Client: Which surface of the target does this nanobody cover?

Consultant: A mostly helical face of a DUF7344 domain-containing protein from Halobacteriales, mixing hydrophobic and charged side chains. Every verdict on binding here comes from scoring predicted structures, with nothing measured.

Client: Here is the target: MTHGVDEATVRDKRLEDAGIDSNRLGDALDDPHCQYLLQYLRDTTGSASISDCATYVVSQITDSPQEEVSDDVLRRVQTWFYHGQLPMLDEHGVVEFDPDSRTVRLADDSPV

And the starting nanobody: QVKLEESGGGLVQAGGSLRLSCAASGRTQGVYYMGWFRQTPGKERELVAAIYIGSGYTHYADSVKGRFTISRDNAKSTVYLQMNSLKPEDTAVYYCAAFDLITFEEYWGPGTQVTVSS

This is the structural model for those sequences.
Amino acid sequence: MTHGVDEATVRDKRLEDAGIDSNRLGDALDDPHCQYLLQYLRDTTGSASISDCATYVVSQITDSPQEEVSDDVLRRVQTWFYHGQLPMLDEHGVVEFDPDSRTVRLADDSPV
Amino acid sequence: QVKLEESGGGLVQAGGSLRLSCAASGRTQGVYYMGWFRQTPGKERELVAAIYIGSGYTHYADSVKGRFTISRDNAKSTVYLQMNSLKPEDTAVYYCAAFDLITFEEYWGPGTQVTVSS
């Protein structure tokens, strides 16, 4: 049983119950980096840095120890988190992204 | 490997419009984000607009919101930037960028000059 398929179905239902347009947001949330990011944030008390989020996500996607993730890869992933993924999740009330401090947390009333 | 080629730059008067295109070719299966950045001499490259290729979600810099629109074609191999109500401060070299979320490789086009005269 694949992890992403089951969780995506449950998540889409919760988004619809909350009145959120699940078509666009649900497609983005099926992205493995988004799934790992949200998994990390659910397990983190308070805010996490973009750097810690990127390290976790890359290690999960590559199935590699976090200490083996290169600085170049982390820099690139943080850039696209900062400009794309985190603003999207923030706009839809999934996370609270602070671009000045470069930190993120799950929103208190996150639908996911 | 992914190749990016920009087109559509040029000279335009303030208040005018331009449409930039960025064609992606090669191994594009993992390219999930594409966007436009711009740079003026002596300044860092700044984001203008980005699009999440799968969902079509878009993000814009505050300075261009309401004036610029990023979009993609049906094949998801070309990304466009429609630039309306252009101002002299929009003058810059515009770069197309793509990010492959599977390989974590970042790709850049050679850039296209946009010049807005007053």
């Amino acid at each position: 049983m694949t992890h992403g398929v089951d969780e995506a179905t449950v998540r889409d239902k919760r988004l619809e119950d909350a009145g959120i347009d699940s078509n666009r947001l649900g497609d983005a949330l099926d992205d493995p980096h988004c799934q790992y990011l949200l998994q990390y944030l659910r397990d983190t008390t308070g805010s996490a840095s973009i750097s810690d989020c990127a390290t976790y996500v890359v290690s999960q996607i590559t199935d590699s120890p976090q200490e083996e993730v290169s600085d170049d890869v982390l820099r690139r992933v943080q850039t696209w988190f900062y400009h794309g993924q985190l603003p999207m999740l923030d706009e839809h009330g999934v996370v609270e992204f602070d671009p000045d401090s470069r930190t993120v947390r799950l929103a208190d009333d996150s639908p996911v | 490997q992914v190749k990016l080629e920009e087109s559509g730059g040029g000279l335009v008067q303030a208040g005018g419009s331009l449409r930039l295109s960025c064609a992606a070719s090669g191994r594009t299966q993992g390219v999930y984000y594409m966007g436009w950045f711009r740079q003026t001499p002596g300044k860092e490259r700044e984001l203008v607009a980005a699009i999440y290729i799968g969902s079509g979600y878009t993000h814009y810099a505050d300075s261009v919101k309401g004036r610029f629109t990023i979009s993609r074609d049906n094949a998801k191999s070309t990304v466009y930037l429609q630039m309306n109500s252009l101002k002299p401060e929009d003058t810059a070299v515009y770069y197309c960028a793509a990010f492959d979320l599977i390989t974590f490789e970042e790709y850049w086009g050679p850039g296209t000059q946009v010049t807005v005269s007053s």

Numbering runs sequentially along each chain, without an antibody scheme. What does the binder substitution L101S do in the first round?

Consultant: It is predicted to be beneficial and enters the working design. In CDR3, Leu101 rests against the target's His33. Serine keeps that contact, reaches target Pro32, and hydrogen bonds to Asp31 and, through its own backbone, His33. A small hydroxyl seems to suit this polar spot.

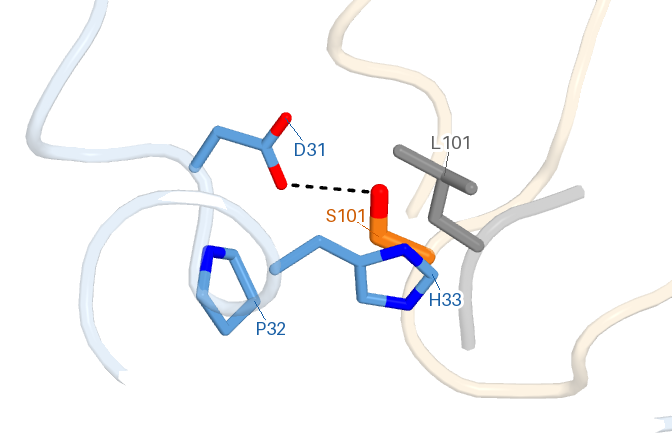
L101S beside target Asp31, Pro32 and His33, with the old side chain gray, the new one orange and target residues blue. Only one of the repeated predictions is pictured each time, with dashes for its possible hydrogen bonds; the text counts only contacts that most of the models share.

Client: What about S55N, in CDR2?

Consultant: It scores level with the working design and is not kept. Asparagine stays against target Asp27 and adds a hydrogen bond to the Arg24 backbone. Elsewhere, binder Tyr57 gains a bond while Tyr33 and Tyr52 lose theirs, so the changes may cancel.

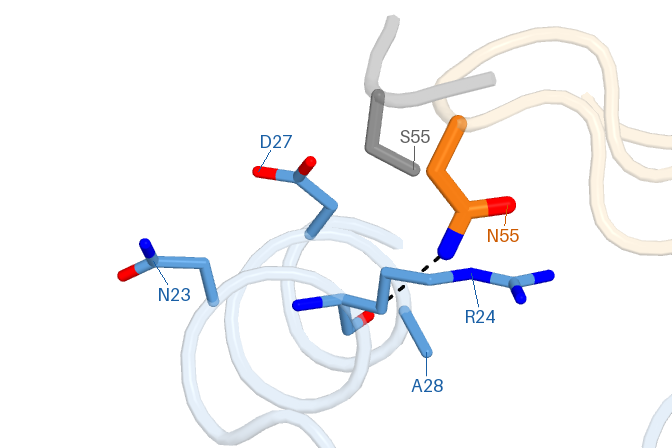
S55N near target Arg24 and Asp27.

Client: And F99Y, in CDR3?

Consultant: It is predicted to be neutral, so Phe99 stays. Both rings lie against target His33, Val77 and Trp80. Tyrosine gives up the Arg76 contact, and its hydroxyl finds no partner on the target.

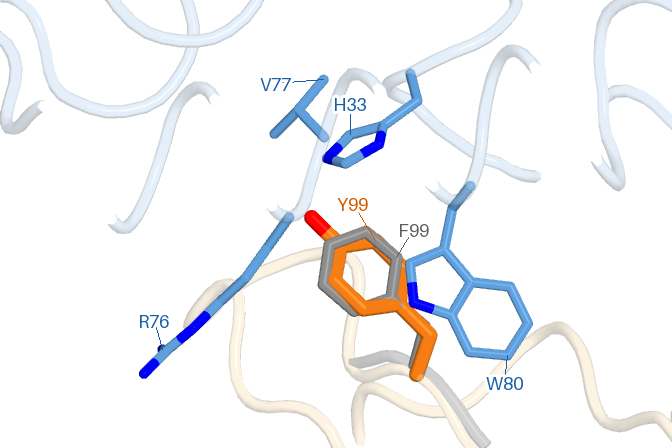
F99Y among target His33, Arg76, Val77 and Trp80.

Client: How does Y57N+T58N fare?

Consultant: Predicted affinity hardly moves, and neither is retained. In CDR2, Tyr57 covers target Arg24, Leu25, Met88 and His92, hydrogen bonding to the last. Asn57 instead bonds to the target's Arg24 backbone, while Asn58 grazes Met88, where threonine had no steady contact. The contacts leave unexplained why losing so much packing is tolerated.

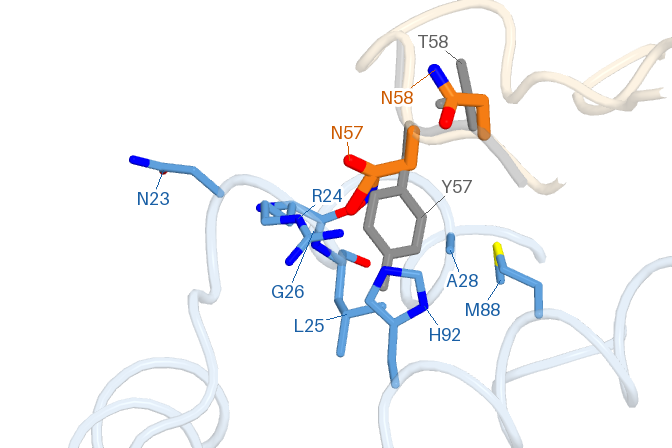
Y57N+T58N with target Arg24, Leu25, Met88 and His92.

Client: What happens with F104E?

Consultant: It scores below the working design. In CDR3, Phe104 occupies a largely hydrophobic target patch including Val58, Ile61, Thr62, Val73 and Val77. Glutamate gains a hydrogen bond to target His33 but loses Val58, Thr62 and Val77. Placing a charge among these nonpolar groups is probably costly.

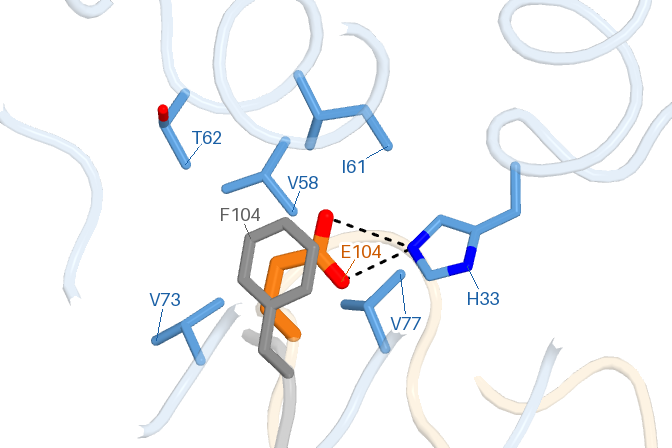
F104E against target His33, Val58, Ile61, Val73 and Val77.

Client: And H59V+F99W?

Consultant: Predicted affinity falls sharply. In CDR2, His59 lies against target Pro87 and Met88, whereas valine only brushes Gly84 and Pro87. Trp99 keeps most of phenylalanine's contacts but loses target Arg76, and binder Glu106 loses its hydrogen bond to target Trp80. Either thinner packing or the bulkier ring could be responsible.

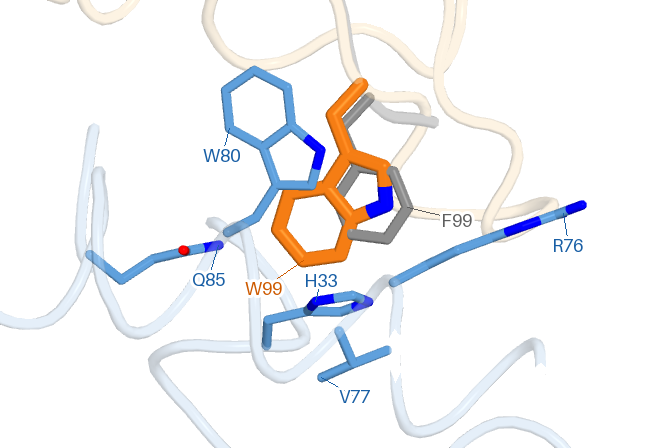
F99W among target His33, Arg76, Val77 and Trp80.

Client: What does G54K+S55N give?

Consultant: This pair is superior by the score, and both join the working design. Lys54 settles against target Asp27, which glycine scarcely reached, and Asn55 shifts from Asp27 to target Arg24, bonding to its backbone. Since S55N alone was neutral, lysine appears to matter, by itself or with asparagine, perhaps by bringing positive charge near the aspartate.

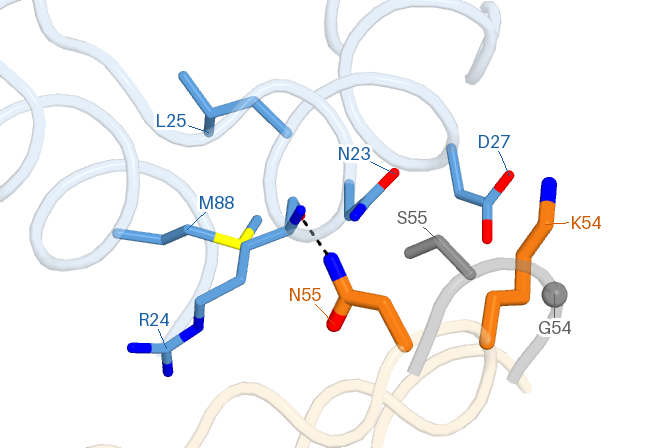
G54K+S55N beside target Arg24 and Asp27.

Client: How about F99Y+E106Y, both in CDR3?

Consultant: The pair is computed to be unfavorable. Tyr99 bonds to target His33 but leaves Arg76 and Val77. Glu106 touched target Arg76 and bonded to Trp80; Tyr106 spreads over Thr79 and Trp80 too, bonding to the latter's backbone. The binder's framework Phe37 loses Trp80, so the added ring may displace useful packing.

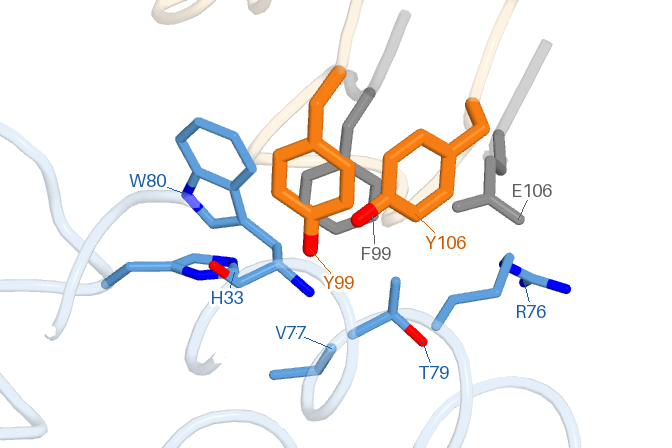
F99Y+E106Y with target His33, Arg76, Thr79 and Trp80.

Client: What is the result for A97Y?

Consultant: It is predicted to be strongly deleterious. Ala97, at the base of CDR3, sits against target Trp80. Tyrosine makes no lasting target contact, and binder Phe37 also loses Trp80. There is probably too little room for a large ring here.

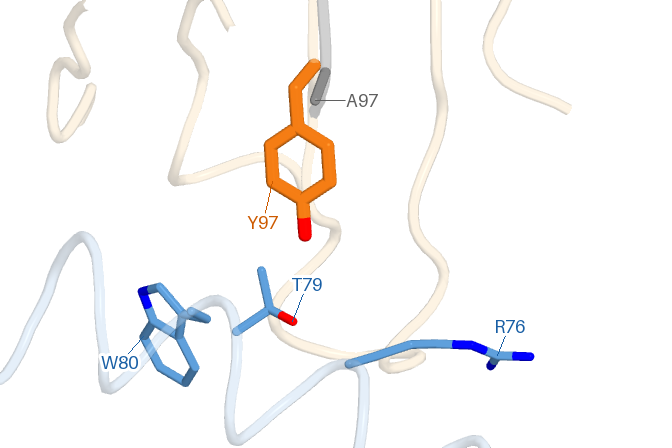
A97Y near target Arg76, Thr79 and Trp80.

Client: And A50L+E106Q?

Consultant: That combination is inferior by the score. In CDR2, Leu50 meets target Trp80, His83 and Gly84, where alanine made only glancing contact. Gln106 preserves glutamate's contacts with target Arg76 and Trp80. The contacts show no clear cause, though removing a negative charge beside arginine may contribute.

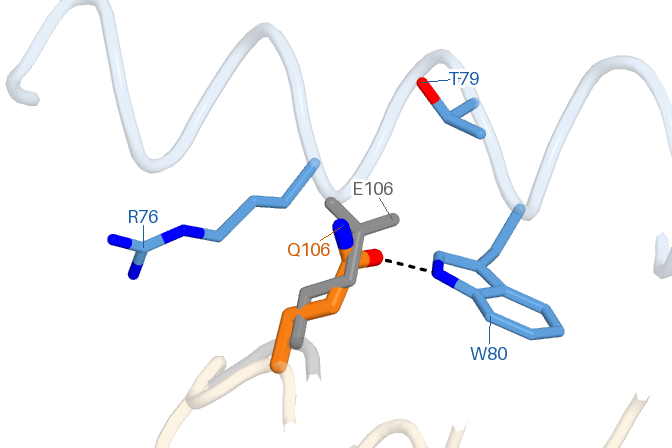
E106Q beside target Arg76, Thr79 and Trp80.

Client: What comes of Y33S+Y52K?

Consultant: It scores far below the working design. Tyr33 in CDR1 contacted target Trp80, Gly84 and Gln85, while Tyr52 in CDR2 contacted target Ala28 and Met88 and bonded to the Asp27 backbone. The altered binder cannot be placed reliably, so its contacts offer no explanation.

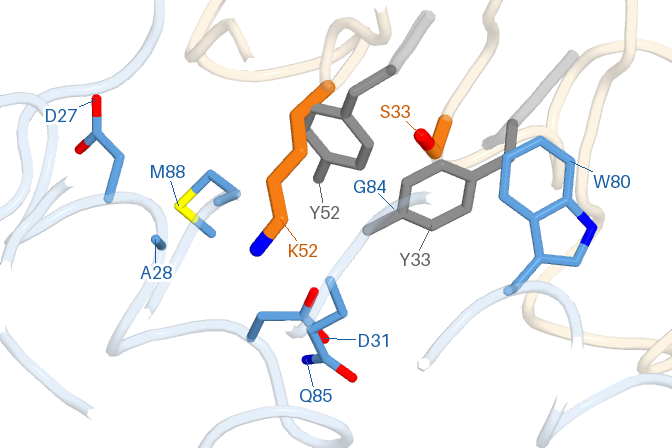
Y33S+Y52K with target Asp27, Ala28, Trp80, Gln85 and Met88.

Client: And Y52V+A97S?

Consultant: Predicted affinity falls steeply. Val52 holds none of tyrosine's target contacts steadily. Ser97 still touches target Trp80, but binder Glu106 loses its bond to that residue. A hydroxyl may be unwelcome where alanine fitted, although this round cannot separate the substitutions.

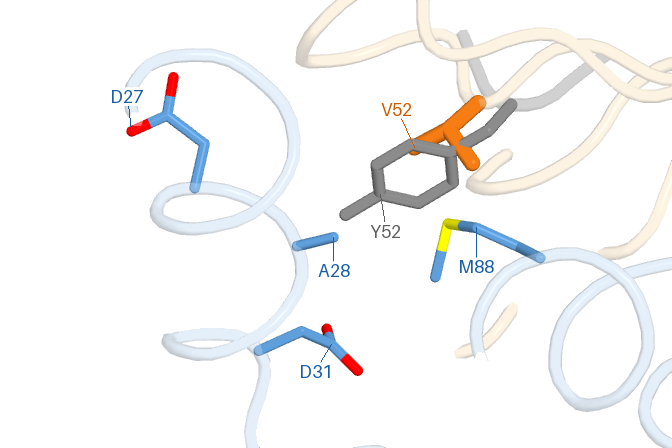
Y52V near target Asp27, Ala28, Asp31 and Met88.

Client: How does Y57F+F104L compare?

Consultant: It scores above the working design, and both are carried forward. Phe57 gives up the hydrogen bond to target Glu91 but still lies against Met88, Glu91 and His92, adding Pro87. Leu104 covers less than phenylalanine, yet retains target Val58, Ile61 and Val73 and its own backbone bond to Arg76. Binder Tyr52 also regains a bond to target Asp31. Nonpolar packing seems sufficient at both sites, though neither substitution can be credited alone.

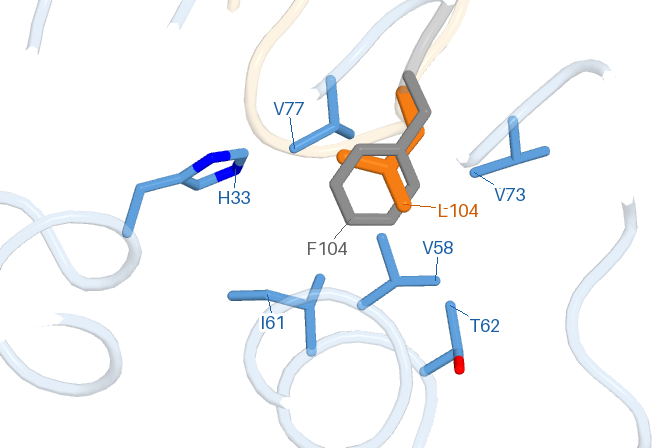
F104L against target Val58, Ile61 and Val73.

Client: What about Y52N?

Consultant: It is computed to be neutral and is set aside. Asparagine loses target Ala28 and the Asp31 bond, and only skims Met88. Binder Tyr33 picks up both Asp31 and Met88, which may compensate.

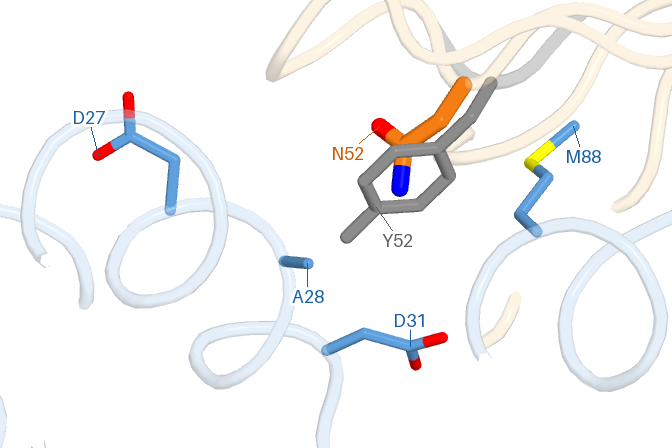
Y52N near target Ala28, Asp31 and Met88.

Client: And Y33N+Y52V?

Consultant: Predicted affinity rises, making this the working design. Asn33 keeps target Trp80, drops Gly84, and bonds to Gln85, whose backbone tyrosine had engaged. Val52 retains only target Met88. Meanwhile, binder Tyr32 gains target Ala28 and His33, with a bond to the Ala28 backbone. The smaller residues may let that neighboring ring settle in. Y52V also appeared in a strongly unfavorable pair, so its context evidently matters.

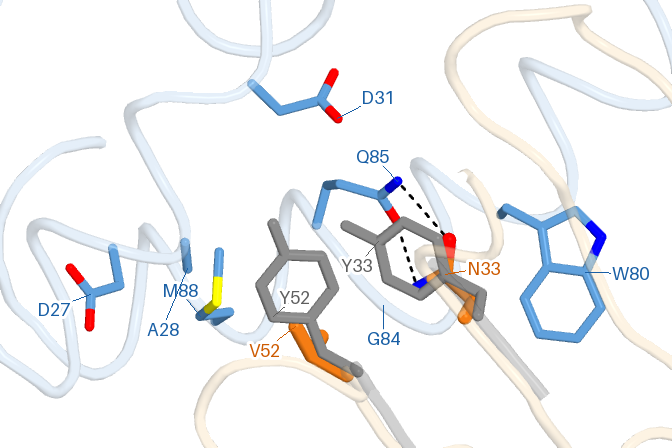
Y33N+Y52V with target Ala28, Asp31, Trp80, Gln85 and Met88.

Client: What does F57L+S101A do?

Consultant: It is far inferior by the score. Leu57 keeps target Met88 but trades Pro87 and Glu91 for Arg24 and Leu25. Ala101 still touches target His33 but lacks the hydroxyl that bonded to Asp31. Either the shifted packing or the missing bond could account for it.

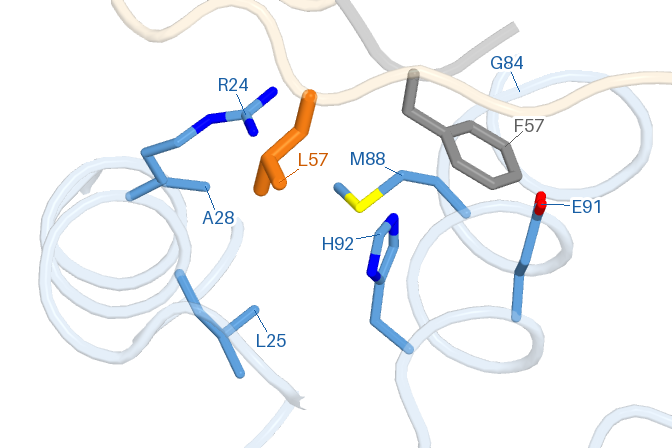
F57L among target Arg24, Leu25, Met88 and Glu91.

Client: How about Y32I, in CDR1?

Consultant: The substitution is predicted to be deleterious. Tyr32 spans target Ala28, Asp31, His33, Cys34 and Gln85 and bonds to the Ala28 backbone. Isoleucine reaches only Asp31, suggesting that this site rewards tyrosine's length and hydroxyl.

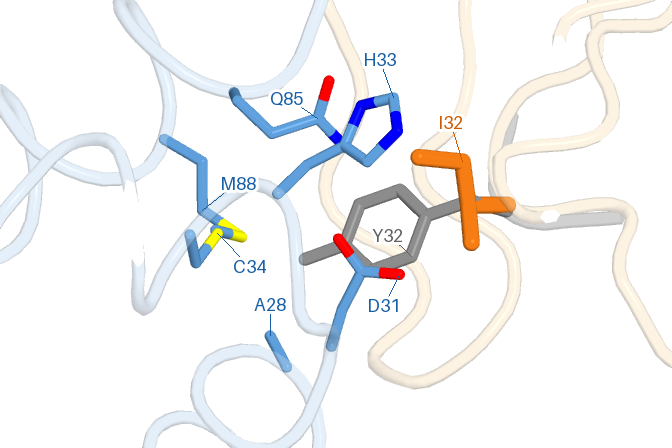
Y32I beside target Ala28, Asp31, His33, Cys34 and Gln85.

Client: And F57I+F99Y?

Consultant: Together they are computed to be highly unfavorable. Ile57 keeps target Met88 and adds His92 but loses Pro87 and Glu91. Tyr99 bonds to target His33 and leaves Val77, while binder Tyr32 loses its hold on target Ala28 and His33. F99Y alone was neutral, which casts suspicion on isoleucine, but that was in an earlier design.

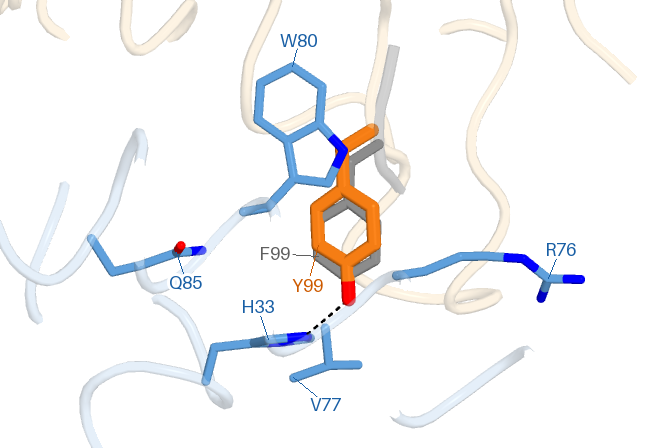
F99Y among target His33, Val77 and Trp80.

Client: Which design comes out best overall?

Consultant: The one carrying Y33N+Y52V+G54K+S55N+Y57F+L101S+F104L. It scores far above the start, and its interface is predicted with confidence.

Its sequence is: QVKLEESGGGLVQAGGSLRLSCAASGRTQGVYNMGWFRQTPGKERELVAAIVIKNGFTHYADSVKGRFTISRDNAKSTVYLQMNSLKPEDTAVYYCAAFDSITLEEYWGPGTQVTVSS

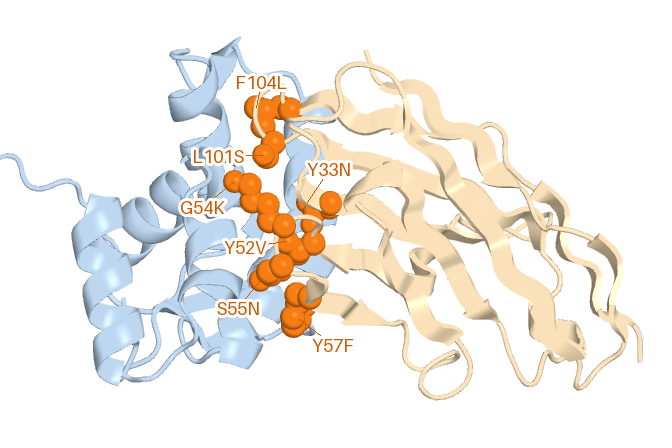
The whole final complex, with the target pale blue, the binder pale orange and side chains that differ from the start as orange spheres.

Client: So what does this target want from a binder?

Consultant: The predictions favor close packing around target Trp80, supplied by the binder's small Ala97, aromatic Phe37 and Phe99, and Asn33, with Glu106 adding a hydrogen bond. They favor a hydrophobic residue such as Leu104 against target Val58, Ile61 and Val73, and the rings of binder Phe57 and His59 along the target helix bearing His83, Pro87 and Met88.

On the polar side, they favor Ser101 bonding to target Asp31, Tyr32 reaching target Ala28, and Lys54 with Asn55 near target Asp27 and Arg24. Compact Asn33 and Val52 are favored as a pair in the binder.

The predictions argue against a large ring at binder position 97, a negative charge at 104 and isoleucine at 32. Aliphatic residues at 57, valine at 59, tryptophan at 99, alanine at 101, replacements for Glu106 and the Ser33 and Lys52 combination also look risky, though that evidence comes only from paired substitutions.